# Side-chain swaps in a nanobody against a DUF4595 domain-containing protein

Target, a DUF4595 domain-containing protein from Bacteroidota: MNFMQTMYHAISKATRLLAISGILFLASCKKDHSDEPAPAPETVKLREYTDGDDFIKFQYDAGGILKKATVKNEISTSGTIVDFDISYGAGNKISELNSSAGEKIVPVYENGILKRADNFVAGERTGYTNYQFEGGNIKRATIYKKEDDDYTPILEFIYTYNNSGNVSEGVIMVGTDTPGEMVRYGHAAMQYDQKTNPLYAYKDFLVLIWEGVSKNNIAVEDVYDAQLVLQDRYTYSYTYKSNGLPEKADVQIGLPGQPSANSSVGFAYQQ

Starting nanobody, numbered sequentially like the target: QVQLVESGGGLVQPGRSLRLSCAASGYGKIPIVMAWYRQAPGKQRELVASINILGNTNYADSVKGRFTISRDNGKNTVYLQMNSLKPEDTAVYYCNVKLPDYWGQGTQVTVSS

Here is the predicted structure of the unmutated complex.
């Protein structure tokens, strides 16, 4: 492996860590509803989702309701394995996440729409996320961290949707060493297959750990830096089950005509 | 021009403590992931600890419970508090900022009686 190839892999890994943290630009679609009925999202039950070395494991109560998720994510959990216990309140909406890392996440709703999520450690609020929705889709998430007595925005995700209801572009803004100042970190542009993304059924949970999700499966992701220069391309080749749900994807990482790397995505379902 | 400047290394006796600091200048934004690596003579560089922009941490098994990584986003600075130092902690310690990777020059930590 020569120096240039090593450098491209390091940049690609770093950018991919951001995409996972910022929102898993998990597959989403230009949806083709006409030829094949996709399974309803509420009937899909995953046991495990893997994306390279990252994963989410799902556990359900006796009634089939998601009660726990075990997450490893290089950005949101810093590569540590974290259990989230999930509690529900009025309208079957998530009322609280309790993490094995000692963090409690408390969503706040207005008229049934997620407005904010507060993060607590040892009973004190350490940060919060403001959410903006448009037409039932998350448009913006702004993460604030407590520094001294003030809350400072440190990370922000801005989503653009195509006509199929899938994220076509995600922009990442990041704080500077001047409190309150935000600059463009980069962005990703996405294209999709026409099959149901099984992770969409978990969007209410995933958004609380800053992972976005679209209705269909991601087919191509282009990653750009702050200067709008294309840094890498992720190309997904799915193997589908007979019911149209994905079983796995082989992921090719690299720009055309340059050295490439490989990764994989896996989907394990519960009976 | 991005520069990472480590400080706080030195010679200490076993059981003592050191605190390493690394300031990132010229980066222009809060680093998403900052880390400490170390390299002992004749060994490969290994991750010691990492911390993301949200404050979540990860540690090598050999240092869990003894070392604490922290960061100050206002100063673009990462710290490594090293307690209960052992001779096997002797290494050059490197600061790292990811996305893309930047490395400091390293600071020597020597634990010897």
């Amino acid at each position: 492996m020569n120096f240039m190839q090593t450098m491209y892999h390091a940049i690609s890994k770093a950018t991919r860590l951001l995409a996972i943290s910022g929102i898993l630009f998990l597959a989403s679609c230009k949806k083709d509803h006409s030829d094949e009925p996709a399974p309803a999202p509420e009937t899909v039950k995953l046991r495990e989702y893997t994306d390279g070395d990252d994963f989410i494991k799902f556990q359900y109560d006796a009634g089939g309701i998601l009660k726990k998720a075990t997450v490893k994510n290089e950005i949101s959990t810093s590569g540590t394995i974290v259990d989230f216990d999930i509690s529900y309140g009025a309208g079957n909406k998530i009322s609280e996440l309790n993490s094995s890392a000692g963090e409690k996440i408390v969503p706040v709703y207005e008229n049934g729409i997620l407005k904010r999520a507060d993060n607590f450690v040892a009973g004190e609020r350490t940060g919060y996320t403001n959410y903006q929705f448009e037409g039932g889709n998350i448009k913006r998430a702004t993460i604030y961290k407590k520094e001294d007595d003030d809350y400072t925005p440190i990370l922000e995700f801005i989503y653009t949707y195509n006509n199929s209801g899938n994220v076509s572009e995600g922009v990442i803004m990041v704080g500077t060493d001047t409190p309150g100042e935000m600059v463009r970190y980069g962005h990703a542009a996405m294209q999709y297959d026409q099959k149901t993304n099984p992770l969409y059924a978990y969007k209410d949970f995933l958004v609380l750990i800053w992972e976005g999700v679209s209705k269909n499966n991601i087919a191509v992701e282009d990653v750009y830096d702050a200067q709008l220069v294309l840094q890498d391309r992720y190309t997904y080749s799915y193997t589908y089950k007979s019911n149209g749900l994905p079983e796995k994807a082989d992921v090719q990482i690299g720009l055309p005509g340059q050295p490439s790397a490989n990764s994989s995505v896996g989907f394990a379902y519960q009976q | 021009q991005v520069q990472l400047v480590e400080s706080g290394g030195g010679l200490v006796q076993p059981g003592r403590s050191l605190r390493l600091s690394c300031a990132a200048s010229g980066y222009g934004k809060i680093p998403i992931v900052m880390a400490w690596y170390r390299q002992a003579p004749g060994k490969q560089r290994e991750l010691v600890a990492s911390i993301n922009i949200l404050g979540n941490t990860n540690y090598a098994d050999s240092v869990k419970g003894r070392f604490t990584i922290s960061r100050d986003n206002g100063k673009n600075t990462v710290y490594l508090q090293m307690n209960s130092l052992k001779p096997e902690d002797t290494a050059v310690y490197y600061c790292n900022v990811k996305l893309p990777d930047y490395w400091g020059q390293g600071t020597q930590v020597t634990v010897s009686s």

All structures and binding changes here are computed, not measured.

## T57S

Modelled with the target, the T57S candidate binds about as well as the starting design. The binder's Thr57, in CDR2, donates or accepts a backbone hydrogen bond with target Thr80, and serine keeps it, as a main-chain bond needs no particular side chain. Elsewhere, binder Ile32 and Leu99 lose contact with target Leu18 and Ala14, at no evident cost. The starting design stays.

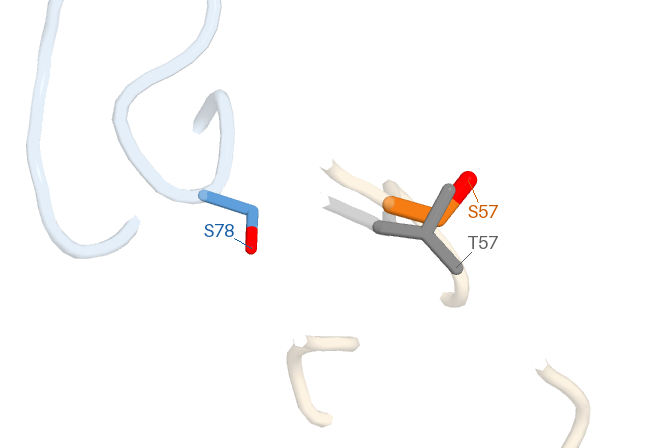
T57S near target Ser78, with the old side chain gray, the new one orange and the target blue. Throughout, dashed lines are the polar contacts of just the one model drawn; only those that persist from model to model count as bonds in the text.

## G28V/V33N/L99P

G28V/V33N/L99P produces much weaker predicted binding. In CDR1, Gly28 only grazes target Thr176 and Val183, and Val33 grazes target Ile75. In CDR3, Leu99 rests against target Ala14 and hydrogen-bonds through its backbone to target Tyr185. Proline lacks an amide hydrogen and restricts the backbone, which might disturb this arrangement. However, the candidate has no reliable placement on the target, and no single swap can be blamed. All are dropped.

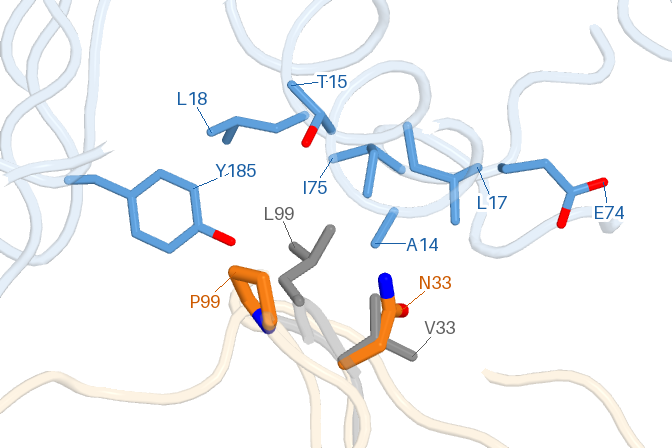
L99P and V33N laid onto the earlier pose, near target Ala14, Ile75 and Tyr185.

## L99K

With L99K, the binder is predicted to be far weaker than the best design so far. The model cannot dock it convincingly, so its new contacts are unknown. Lysine puts a positive charge where leucine meets the methyl group of target Ala14, and burying that charge is plausibly costly. Leucine stays.

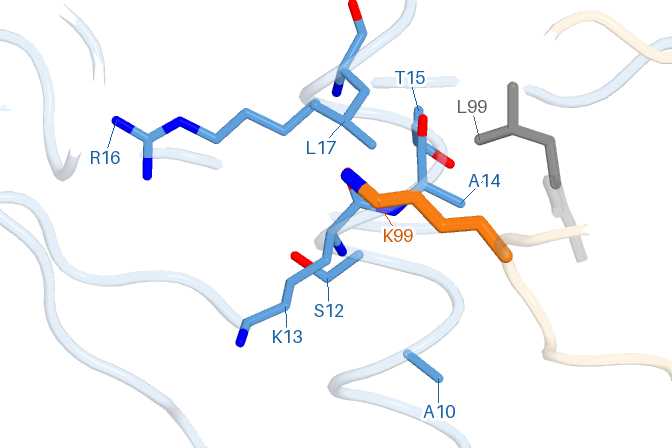
L99K laid onto the earlier pose, near target Ala10, Lys13 and Ala14.

## L99F

The outcome of L99F is a predicted gain in binding. Phenylalanine keeps the backbone bond to target Tyr185 and trades the Ala14 contact for target Ala10 and Ile75. Its broad, nonpolar ring seems well suited to spanning the target's helix and the neighboring loop. Binder Ser50 also gains a hydrogen bond to target Ser78, while Ile32 leaves target Leu18. This candidate becomes the best design so far.

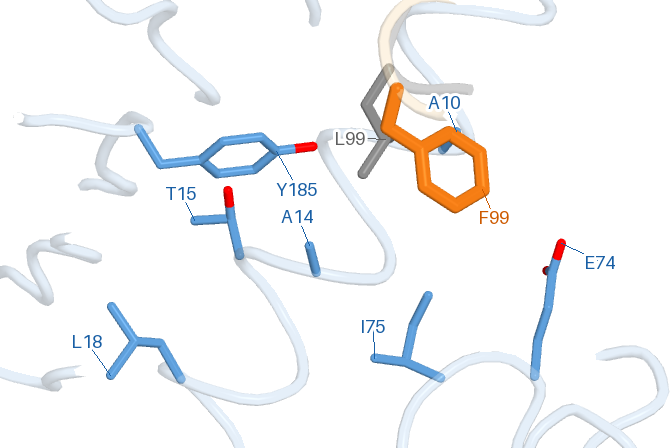
L99F among target Ala10, Ala14, Ile75 and Tyr185.

## G28D/I32A/T57I

For G28D/I32A/T57I, computed affinity is far lower. Alanine removes most of the CDR1 side chain that leans on target Tyr185. Aspartate adds charge in place of the flexible Gly28, and isoleucine removes the hydroxyl of Thr57, which lies at the edge of the target's Thr77–Thr80 loop. Any of these could matter, and no dependable complex emerges to distinguish them. None is kept.

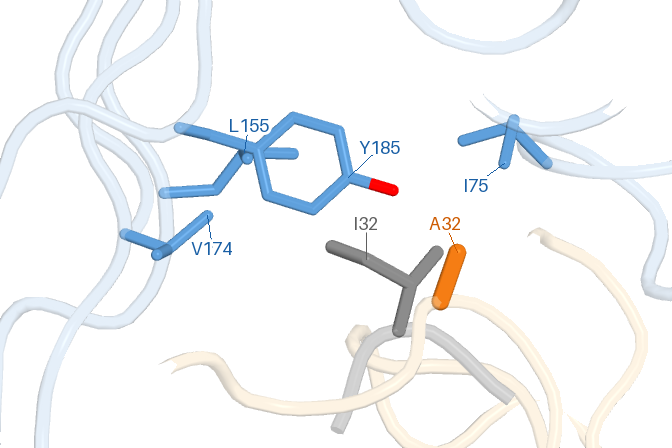
I32A near target Ile75, Leu155, Val174 and Tyr185.

## G28T/I30N/F99L

Modelling suggests that the binder retains its affinity with G28T/I30N/F99L. Thr28 gains contact and a main-chain hydrogen bond with target Asp177. Asn30 keeps the main-chain bond to target Gly175 and adds a bond to the backbone of target Thr176, but lacks isoleucine's contact with target Ile154. Leu99 holds on to target Ala10 and gives up Ile75, while binder Lys29 shifts from target Tyr185 toward Val183 and Arg184. The CDR1 gains may offset the loss of the ring, though the effects cannot be separated. The Phe99 design stays.

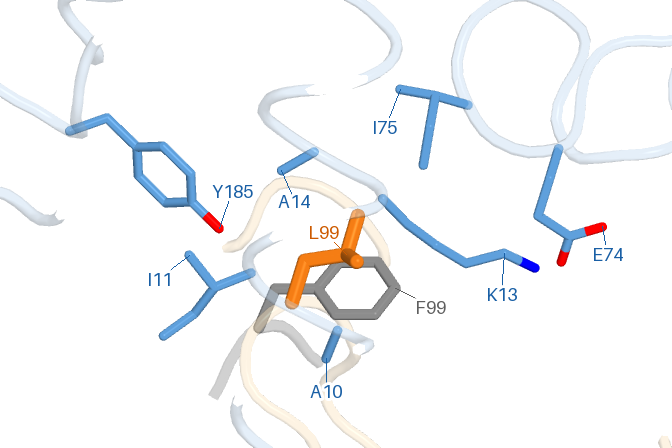
F99L near target Ala10, Ile75 and Tyr185.

## N56T

In the modelled complex, the N56T candidate seems no different as a binder. Asn56, in CDR2, lies against target Thr77. Threonine keeps that contact, touches target Ser78 and bonds to it through the backbone. Either small polar residue apparently suits this hydroxyl-rich loop, and asparagine is retained.

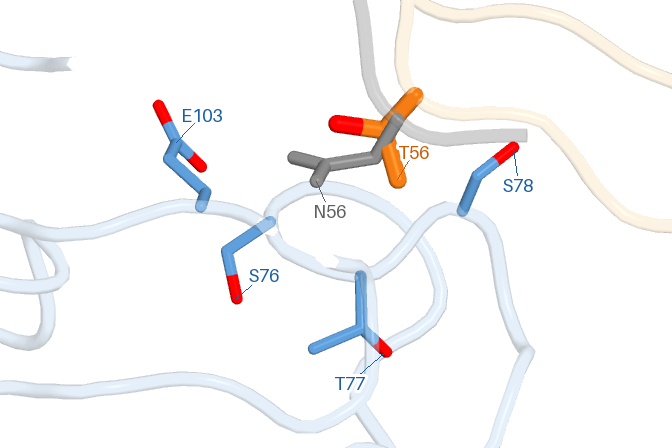
N56T beside target Ser76, Thr77 and Ser78.

## I53R

I53R yields much weaker predicted binding. Ile53, in CDR2, nestles against target Ile154 and Leu155, a hydrophobic patch on a strand. The arginine candidate finds no trustworthy binding position, probably because a long, charged side chain is poorly accommodated there. Isoleucine stays.

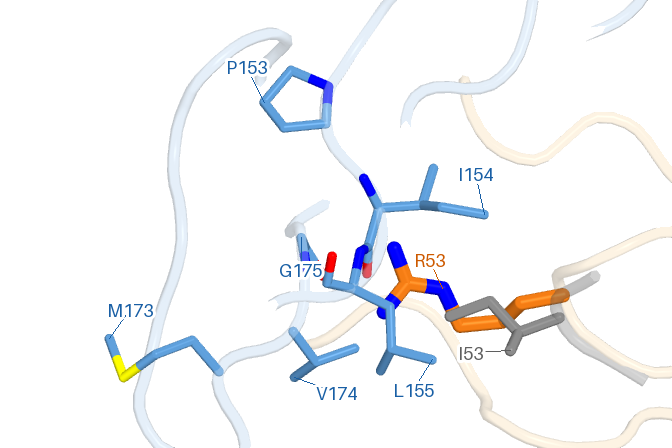
I53R laid onto the earlier pose, near target Ile154, Leu155 and Val174.

## I32L

The binder carrying I32L is predicted to be comparable to the best design so far. Leucine preserves the contact with target Tyr185 and also reaches target Leu18. Binder Phe99 picks up target Ala14, while Pro100 loses target Met7. These isomers seem to provide similarly useful nonpolar bulk, and the swap is not adopted.

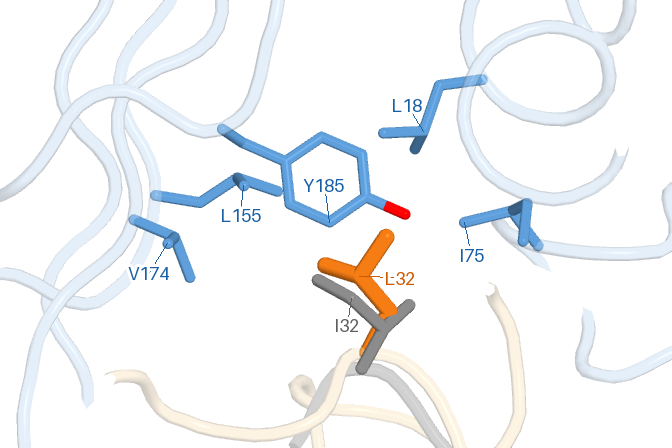
I32L near target Leu18, Ile75 and Tyr185.

## P100D

P100D brings a predicted gain in binding. Pro100, in CDR3, touches target Met7, whereas aspartate hydrogen-bonds to target Tyr185. A carboxylate is a good partner for a tyrosine hydroxyl, and removing proline may also let the loop settle differently. Neighboring Phe99 gains target Ala14, although Ile30 loses target Ile154. The best design so far now carries L99F/P100D.

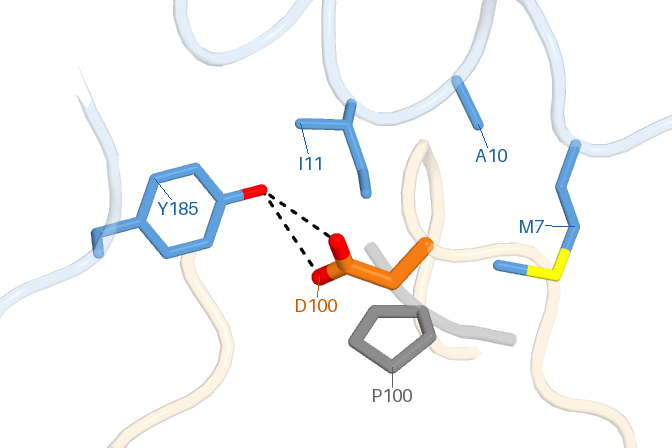
P100D near target Met7, Ala10 and Tyr185.

## G28K/N58K/F99Y

Computed affinity is lower for G28K/N58K/F99Y, and the binder shifts on the target. Lys28 gains a main-chain bond to target Asp177. Lys58, in CDR2, still touches target Thr80 but loses asparagine's bond to the backbone of target Ser78.

In the best design so far, Phe99 sits among target Ala10, Lys13, Ala14, Glu74 and Ile75. Tyr99 instead meets target Thr6 and Met7 and hydrogen-bonds to Glu74. Binder Lys29 also loses target Tyr185, and Asn52 loses its bond to target Ser76. The added hydroxyl may draw the ring out of its niche, but the lysines could also be responsible. The candidate is set aside.

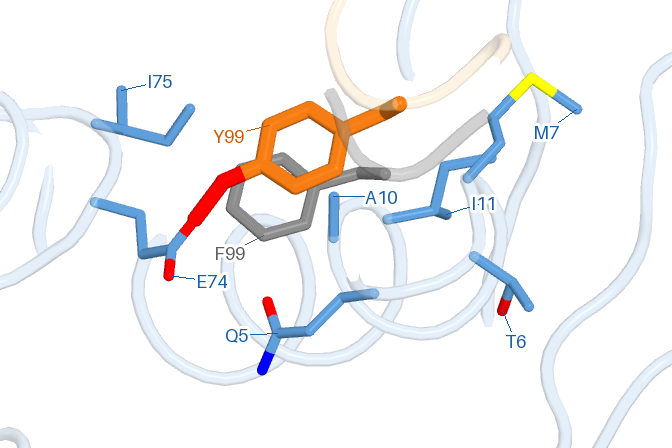
F99Y near target Thr6, Met7, Glu74 and Ile75.

## L54V

Modelling indicates that affinity holds steady with L54V. Leucine and the shorter valine both touch target Trp210 from CDR2, so trimming this side chain apparently sacrifices little. Leucine remains.

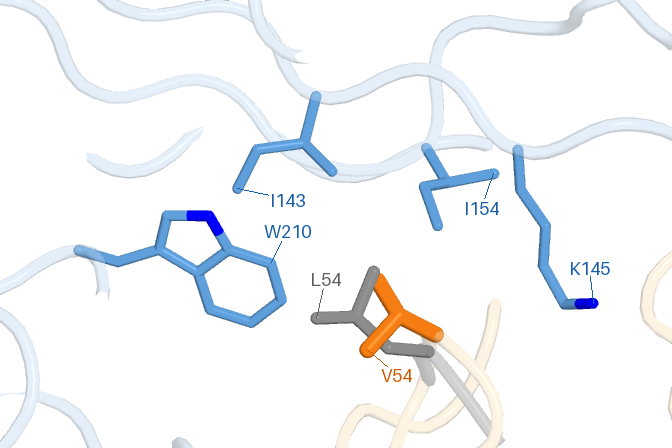
L54V near target Ile143, Ile154 and Trp210.

## D101S

As modelled, the D101S candidate binds much like the best design so far. Asp101, in CDR3, lies against target Met7, which serine scarcely reaches. Neither that contact nor the negative charge seems to contribute much. Aspartate is kept.

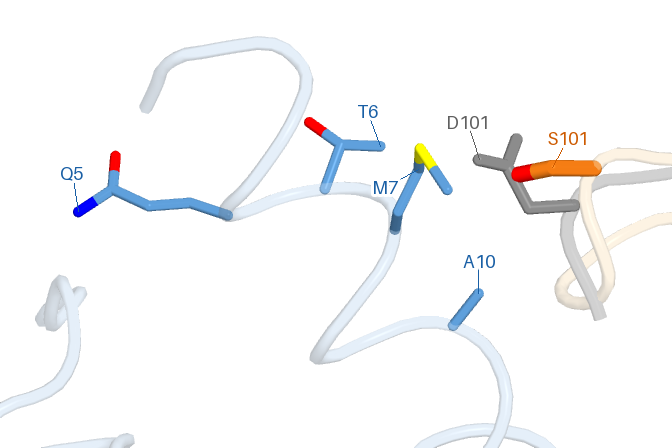
D101S near target Thr6, Met7 and Ala10.

## N52L

N52L results in far weaker predicted binding. Asn52, in CDR2, hydrogen-bonds to the target backbone at Ile75 and Ser76. Leucine is similar in size and touches Ile75, but its side chain cannot form these bonds. Binder Asn58 also loses its bond to target Ser78, and Phe99 loses target Glu74. New contacts elsewhere, with target Ile154 and Phe3, do not compensate. The amide probably anchors CDR2 to this loop, and it stays.

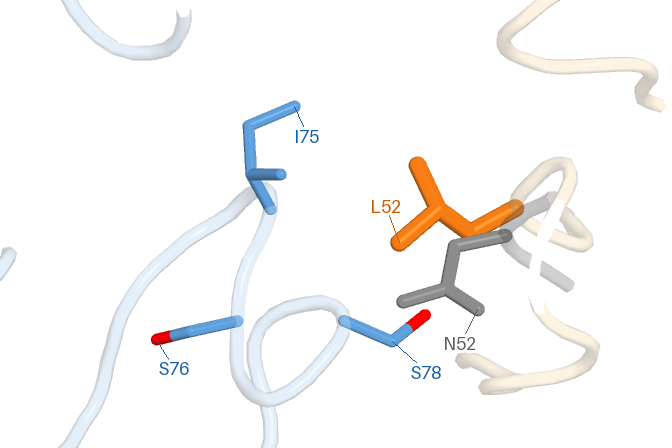
N52L beside target Ile75, Ser76 and Ser78.

## I30L/S50Q/L54F

The outcome of I30L/S50Q/L54F is stronger predicted binding. Leu30 reproduces isoleucine's contacts with target Gly175 and Thr176. Gln50, in CDR2, keeps serine's hydrogen bond to target Ser78 and also reaches that residue's backbone. Where Leu54 touches target Trp210, Phe54 extends across target Ile143, Ile154 and Leu155 as well, and its backbone bonds to target Lys145. Fuller coverage of the hydrophobic patch and a firmer grip on the loop are both plausible causes, but neither is tested alone. All three swaps are kept.

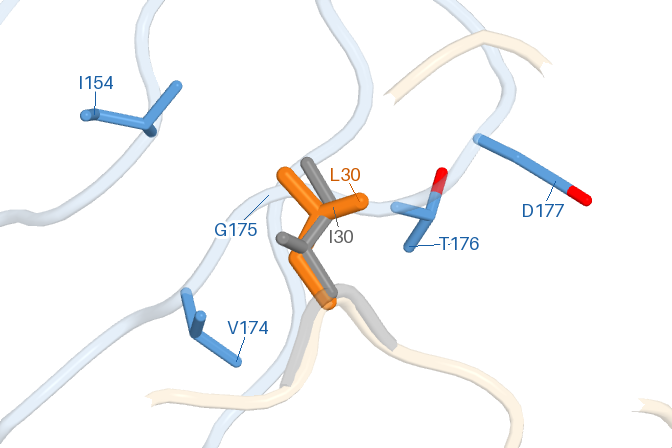
I30L near target Val174, Gly175 and Thr176.

## The resulting design

The best design overall carries I30L/S50Q/L54F/L99F/P100D. It is predicted to bind far better than the starting nanobody, with a confidently modelled interface.

Final sequence: QVQLVESGGGLVQPGRSLRLSCAASGYGKLPIVMAWYRQAPGKQRELVAQINIFGNTNYADSVKGRFTISRDNGKNTVYLQMNSLKPEDTAVYYCNVKFDDYWGQGTQVTVSS

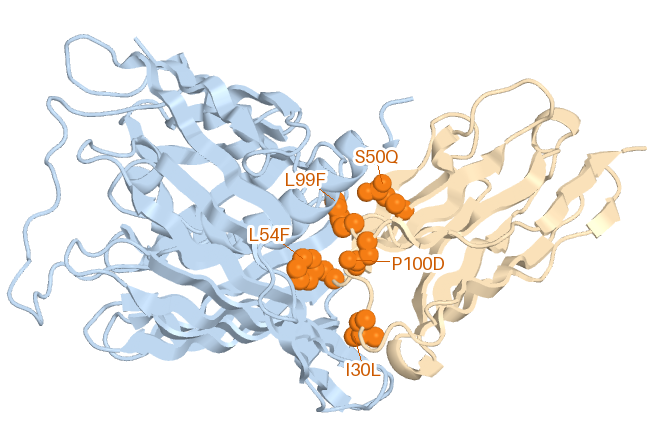
The whole final complex, with the target pale blue, the binder pale orange and the side chains that differ from the start as orange spheres.

## What this target wants from a binder

The predictions favor nonpolar side chains in two regions. Binder Phe99 bridges the target's helix, around Ala10 and Ala14, and its loop at Ile75. Binder Ile53 and Phe54 cover the patch formed by target Ile143, Ile154, Leu155 and Trp210, although the ring at 54 is supported only in combination. Nearby, isoleucine or leucine at binder position 32 suits target Tyr185, while residue 30 holds target Gly175 through its main chain.

Along the target's Ile75–Thr80 loop, the models favor hydrogen-bonding side chains, above all binder Asn52, accompanied by Gln50 and Asn58. Aspartate is preferred to proline at binder position 100, though its bond to target Tyr185 is not evident in the final model. Binder positions 56, 57 and 101 tolerate the small polar substitutes tried.

The clearest things to avoid, by these predictions, are a long, positively charged side chain at binder position 53 or 99 and a hydrophobic replacement for Asn52.